# Residue replacements in a minibinder against a putative iron-only hydrogenase system regulator

The target is a bacterial putative iron-only hydrogenase system regulator, or possibly one domain of it.

Target sequence: MNESQIRLLGVLIKQRQNVATQVQELLTRYGCSIKTRLGMHEATDDRCAPHGLIILELTGASEDMLKLESELNALPGVDAKNITFDL

Starting binder: MTKEEVIEVLRESDSYNKHMEPYLKYATLKTIKVGKYYIYILSFLFIDPKSGGKPTTNVFVFRKKIN

Co-folded model of the target and the binder:
Amino acid sequence: MNESQIRLLGVLIKQRQNVATQVQELLTRYGCSIKTRLGMHEATDDRCAPHGLIILELTGASEDMLKLESELNALPGVDAKNITFDL
Amino acid sequence: MTKEEVIEVLRESDSYNKHMEPYLKYATLKTIKVGKYYIYILSFLFIDPKSGGKPTTNVFVFRKKIN
């Protein structure tokens, strides 16, 4: 099942701090489904980073992957989008 | 920037998870200068409490303009 697909999630966080903690709690709950996390950050002093971007490489059951995406999208200021490849 | 300074940037970022903290002392920092940017790449494994002991790879990329 997991060998038949490769799934990535892009997670865009628009609101700082309050939402970031909730996102991280969800990622912890689905820790068995996450093989790799990539956090991308840039800063300018006069333009606080308005978005947090996390890329997730998922593993395991596709049902858990869909649940994670759905719960992330239920958080205010969070957009989660998947890229899925069939093998 | 030093490894400790980049770790502090991670702590203040949306990418930080509190369960990473015990693993940060083992992280590897790579610093690359490309054009007018420094690229900091902090890499480590951590064990999420719900992962059943399976390590998660974490890569934190922080780009900073030199000016």

All structures and changes in binding described here are computational predictions, not experimental observations.

## N17R

Binder loop residue N17 hydrogen-bonds to Q24 and T28 on a target helix. What happens when arginine takes its place?

The result is a large predicted loss, with no reliable bound structure. Arginine is probably too long to reproduce asparagine's close-range hydrogen bonds. The starting design remains the template, the best design so far, on which the next variant is built.

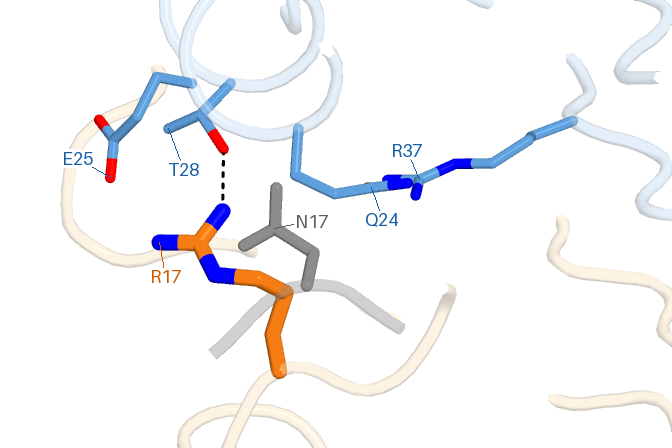
N17R beside target Q24, E25, T28 and R37, with the old side chain gray, the new one orange and target residues blue. These views use one predicted model apiece and draw its polar contacts as dashes; the description keeps to bonds found in a majority of the models.

## V59I

In the binder's third strand, V59 pairs through its backbone with target R37 and G39 and rests against L38. How does the slightly larger isoleucine fare?

It is predicted to bind better and becomes the template. The partners are unchanged, so the extra carbon may simply fit more snugly against L38 while preserving a branched shape suited to strands.

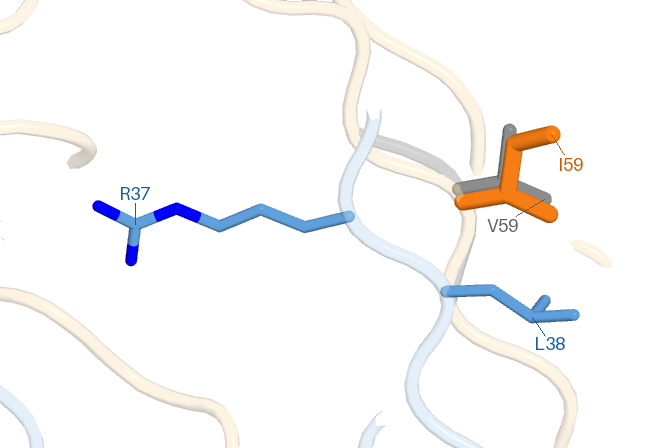
V59I with target R37 and L38.

## D14F

Binder loop residue D14 lies against target I13 and A20, and its backbone hydrogen-bonds to Q24. Can phenylalanine use these partly nonpolar surroundings?

Predicted affinity falls sharply, and the binder cannot be placed with confidence. The ring may be too bulky, or the loop may need aspartate to hold its shape. D14 stays.

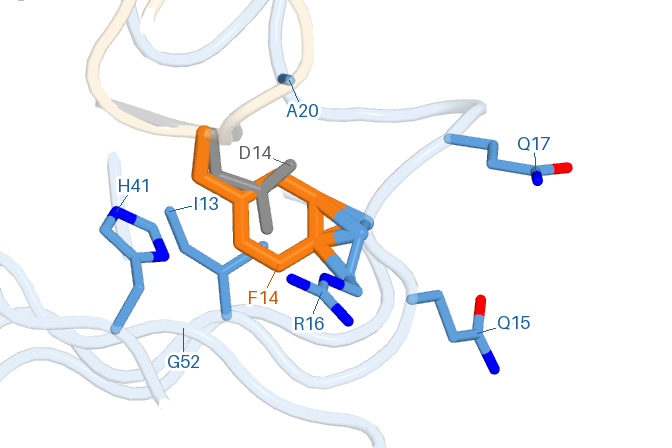
D14F with target residues including I13, R16 and A20.

## I59L

The template's I59 sits against target L38 and pairs with R37 and G39. Does moving the side chain's branch point matter?

Predicted binding is about the same, so I59 is kept. Leucine makes the same contacts, while binder F60 gains target G39 and binder R63 loses its backbone bonds to H41 and A43. Either isomer seems to supply enough nonpolar bulk.

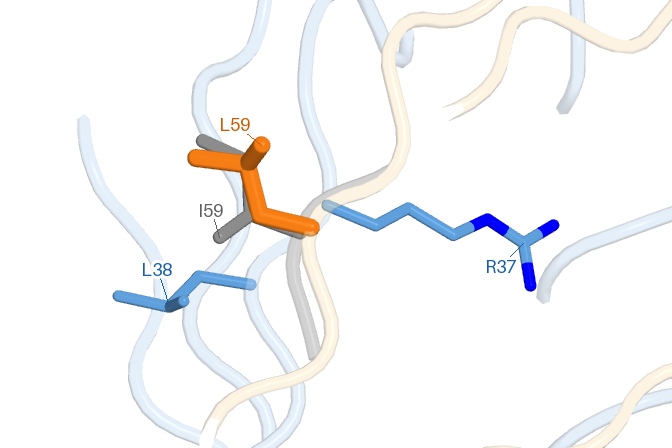
I59L with target R37 and L38.

## I59P and K64Y

Binder I59 bonds to the target backbone at R37 and G39, and K64, farther along the strand, forms a salt bridge with target D46. What do proline and tyrosine do here?

The pair is computed to be highly unfavorable, yields no dependable complex and is dropped. Proline lacks the backbone NH used in strand pairing, and tyrosine cannot form the salt bridge. Either could contribute.

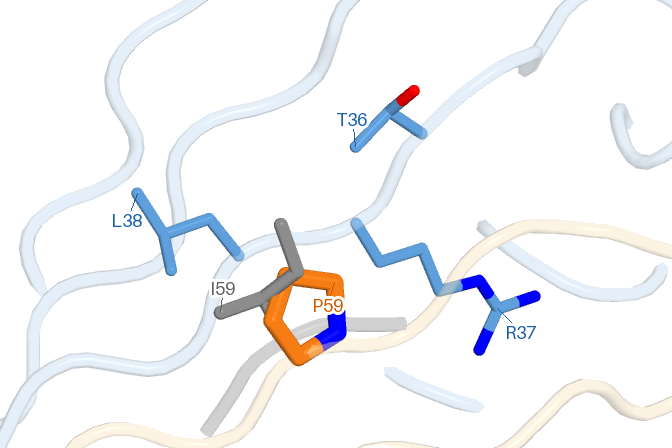
I59P with target T36, R37 and L38.

## S15Q and V61M

Binder loop residue S15 hydrogen-bonds to target H41, while strand residue V61 pairs with G39 and H41. What follows from lengthening both side chains?

This variant is predicted to bind worse, and the template stands. Q15 leaves H41 for target Q24, G39, L53 and I54. M61 keeps the pairing and reaches L38 and M40. However, binder F62 loses target A43, and binder R63 loses its H41 backbone bond and E42 salt bridge. The added bulk may pry the end of the strand away.

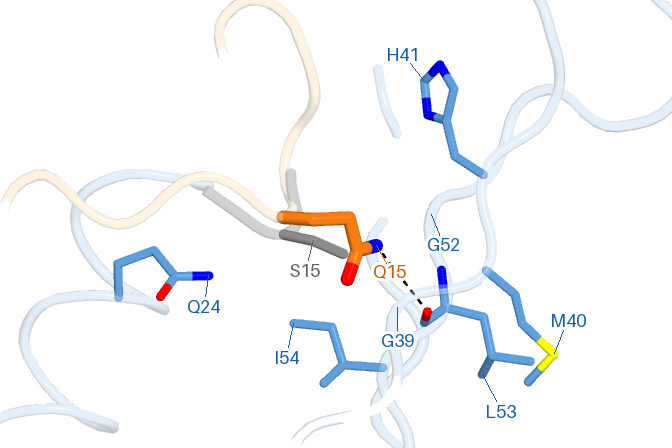
S15Q with target residues including Q24, G39, H41 and I54.

## K50L and T57W

Binder loop residue K50 lies against target T28 and R29. Strand residue T57 pairs with K35 and R37 and touches T36. Are two hydrophobic replacements tolerated?

A large predicted loss follows, with no trustworthy binding arrangement, and neither is kept. Tryptophan may crowd the paired strands, and leucine may suit its polar neighbors poorly, but their effects cannot be separated.

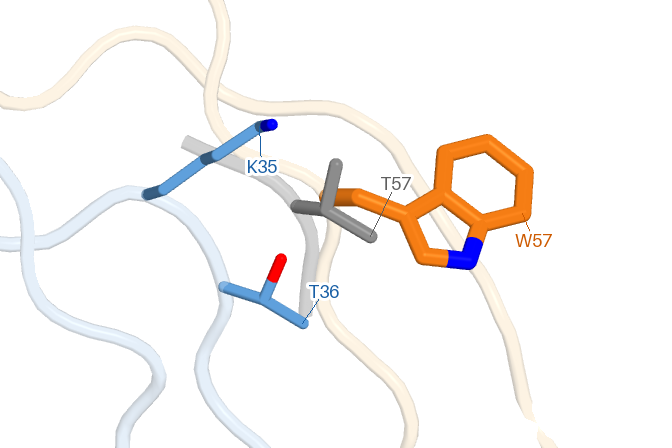
T57W with target K35 and T36.

## S13L and N58D

Binder S13, in a loop, only grazes target H41 and C48, and strand residue N58 grazes R37. What comes of a larger side chain at the first and a negative charge at the second?

The variant is predicted to bind much worse and is set aside. L13 meets H41, D58 meets R37, and binder T56 gains target I34 and K35. Yet binder N17 loses its bond to the Q24 backbone, H19 leaves target T28, and T57 leaves target T36. The new contacts may come at the cost of shifting the binder off the helix.

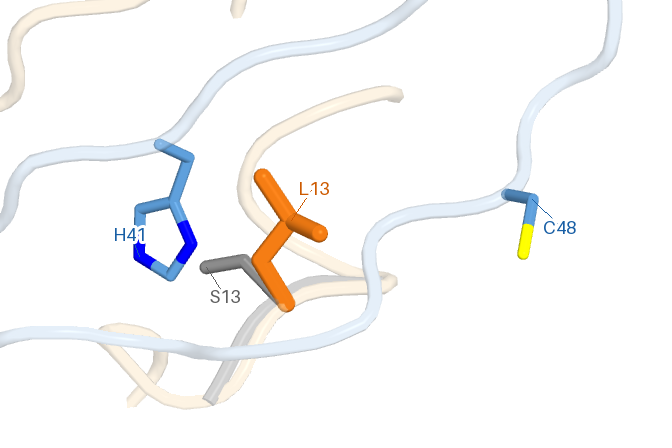
S13L with target H41 and C48.

## K50N and F62L

Binder K50 rests on target T28 and R29, and strand residue F62 on H41 and A43. How does shrinking both affect binding?

Predicted affinity rises, making this the new template. N50 hydrogen-bonds to the T28 backbone and forms a backbone-to-backbone bond with C32. L62 touches E42 as well as H41 and A43, and binder V61 gains target M40. The smaller side chains may permit a closer fit, though neither can be credited alone.

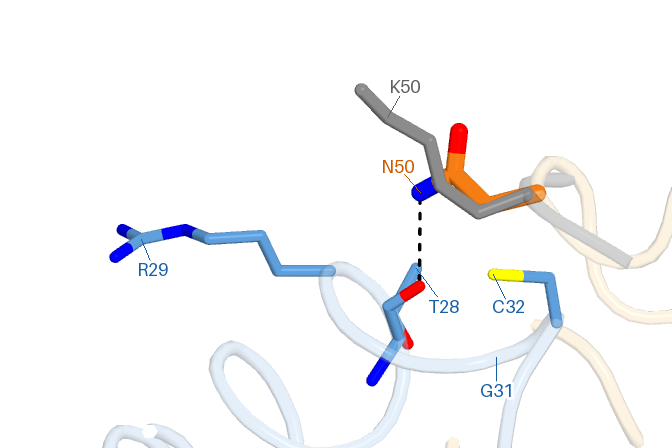
K50N with target T28, R29, G31 and C32.

## K18E and D48G

Binder helix residue K18 has no lasting target contact, whereas loop residue D48 touches T28 and forms a salt bridge with R37. What if the first reverses charge and the second loses its side chain?

Predicted affinity is essentially unchanged, and the template is retained. Neither new residue engages the target steadily, and binder E12 loses its salt bridge to target R47. New contacts may compensate: binder S15 and T56 reach target R37, and N50 reaches target R29.

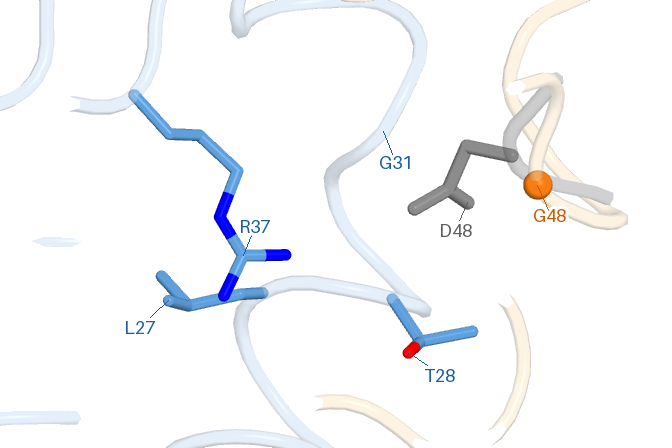
D48G with target L27, T28, G31 and R37.

## E12A and Y16T

E12, in the binder's first helix, forms a salt bridge with target R47, and loop residue Y16 brushes Q24. Can both be trimmed?

Doing so brings a large predicted loss, so both stay. A12 loses the bridge and T16 still only brushes Q24. Binder N50 and F60 gain contacts, but S15, N17 and H19 lose theirs with target H41, the Q24 backbone and T28, respectively. The previous variant gave up the same bridge at no net cost, so Y16 may matter as a support for the loop, although it is not tested alone.

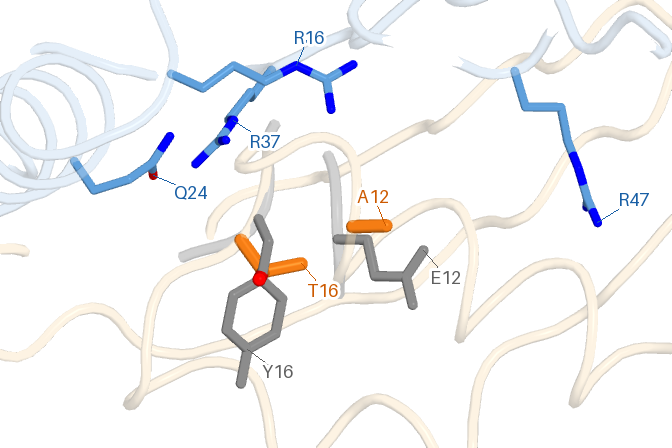
E12A and Y16T with target R16, Q24, R37 and R47.

## F46S and D48G

F46, in the binder's second strand, lies against target R37, the salt-bridge partner of binder D48. What happens when both are cut back?

The combination is computed to be favorable and becomes the template. Neither S46 nor G48 holds a steady target contact, and the bridge from binder E12 to target R47 disappears. Instead, binder N17 reaches target R37, N50 reaches R29, and T56 hydrogen-bonds to the I34 backbone. Clearing space around R37 may let neighboring residues settle closer. D48G gave no predicted gain alongside K18E, which hints at a role for F46S without isolating it.

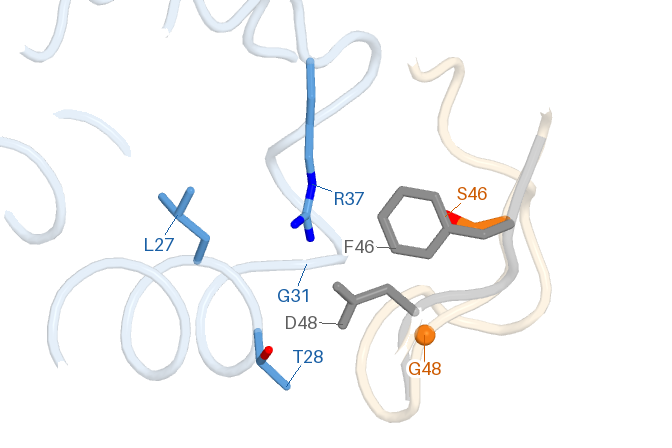
F46S and D48G with target L27, T28, G31 and R37.

## P55K

Binder P55, in the loop before the third strand, makes only glancing contact with target K35. Does a flexible, positive side chain make a difference?

The predicted effect is negligible, and P55 is kept. Lysine also just skims K35, suggesting that this position contributes little to the interface.

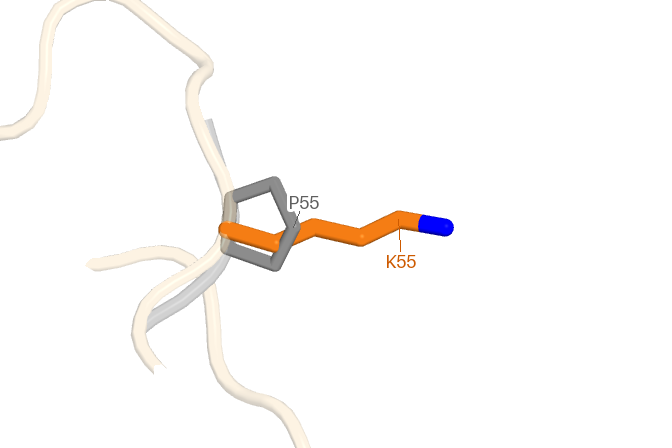
P55K, with no target residue near enough to be drawn.

## N50K and L62F

Binder N50 bonds to the backbones of target T28 and C32 and touches R29, while L62 contacts H41, E42 and A43. How do the original residues fare in the present template?

They are predicted to bind worse, so N50 and L62 remain. K50 keeps the C32 bond but lacks the one to T28, and F62 touches only H41. Binder M20 replaces N17 against target R37, and F60 gains G39. This supports a better fit for the smaller pair, again without separating the two.

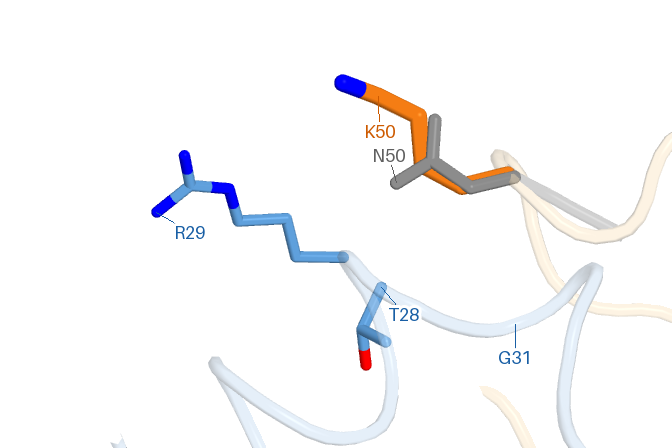
N50K with target T28, R29 and G31.

## N17Y

Binder N17 now touches target R37 in addition to hydrogen-bonding with Q24 and T28. Can tyrosine serve here?

Predicted affinity falls steeply, and N17 stays. The ring contacts Q24, L27 and R37 but makes none of asparagine's hydrogen bonds. Binder E12 and D14 pick up target R16, while D14 loses A20 and Q24, and H19 loses T28. As with arginine, a large side chain seems to disrupt a compact polar network.

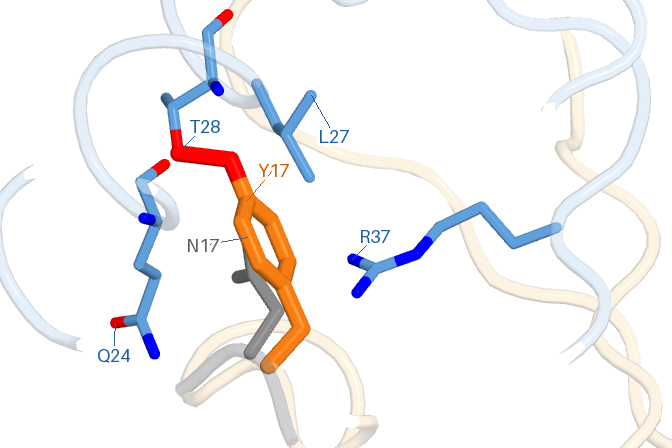
N17Y with target Q24, L27, T28 and R37.

## R63T

Binder strand residue R63 pairs with the backbone of target H41 and A43, and its side chain lies along E42 and forms a salt bridge with it. Is strand-friendly threonine an adequate substitute?

The replacement gives a predicted loss and is not adopted. The backbone bonds survive but the contacts with E42 vanish, which points to a contribution from the arginine side chain.

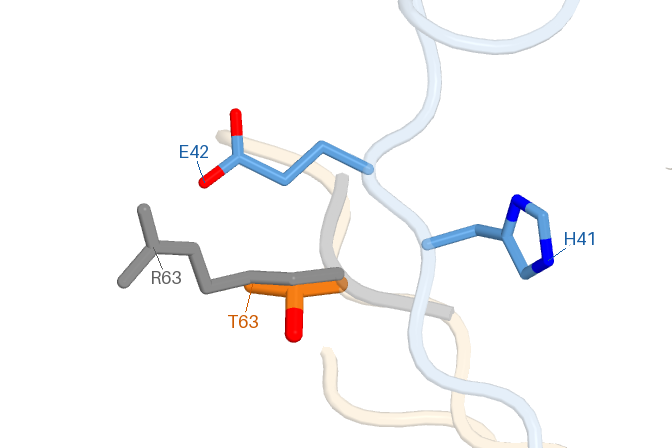
R63T with target H41 and E42.

## R63Y and N67D

Binder R63 bridges to target E42, whereas the terminal N67 has no persistent target contact. What do tyrosine and aspartate offer?

Together they are computed to be unfavorable, leaving the template unchanged. Y63 keeps the backbone bonds and lies against H41 and E42, and D67 stays unengaged. As with threonine, the missing salt bridge is a likely cause, though N67D may contribute.

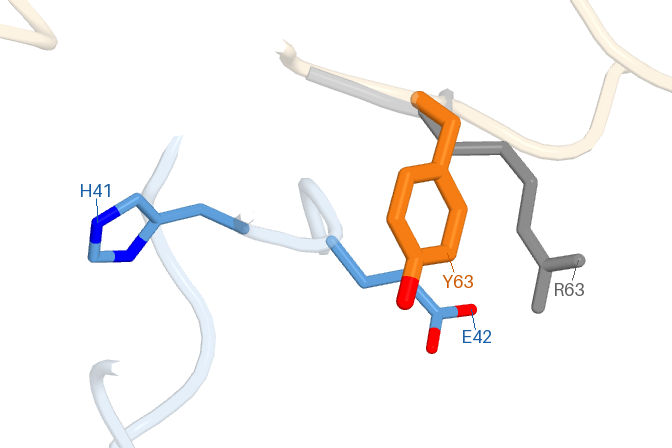
R63Y with target H41 and E42.

## The final design and the target's preferences

The best design carries F46S, D48G, K50N, V59I and F62L. It is predicted to bind far better than the starting binder, and its interface is modelled with confidence.

Final sequence: MTKEEVIEVLRESDSYNKHMEPYLKYATLKTIKVGKYYIYILSFLSIGPNSGGKPTTNIFVLRKKIN

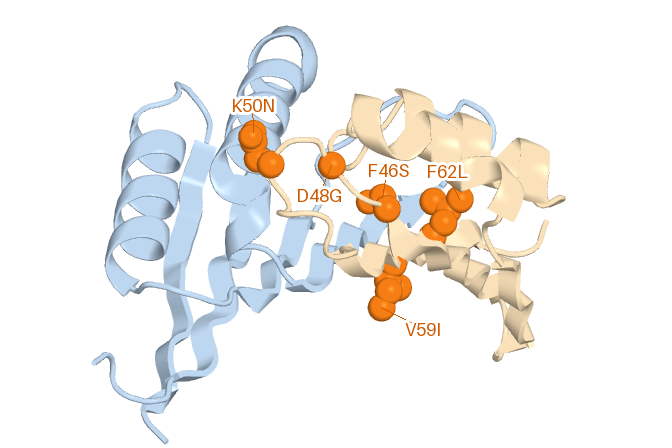
The final complex, with the target pale blue, the binder pale orange and side chains that differ from the start as orange spheres.

The predictions favor a binder strand that pairs, through positions 57, 59, 61 and 63, with the target backbone from K35 to A43. Position 59 suits isoleucine or leucine against target L38, and position 63 suits arginine opposite target E42.

At the target helix, they favor compact polar residues in the binder's loops: D14 beside A20 and Q24, N17 bonding to Q24 and T28, and N50 at the backbone of T28 and C32. N50 is favored together with L62, and the small S46 and G48 are favored as a pair near target R37.

The predictions argue against large side chains at binder positions 14 and 17 and against giving up the charge at 63. Proline at 59, tryptophan at 57 and trimming Y16 also look risky, though each appears only with a second replacement. Extra contacts are not enough when they come at the expense of the hydrogen bonds to the target's helix and strand.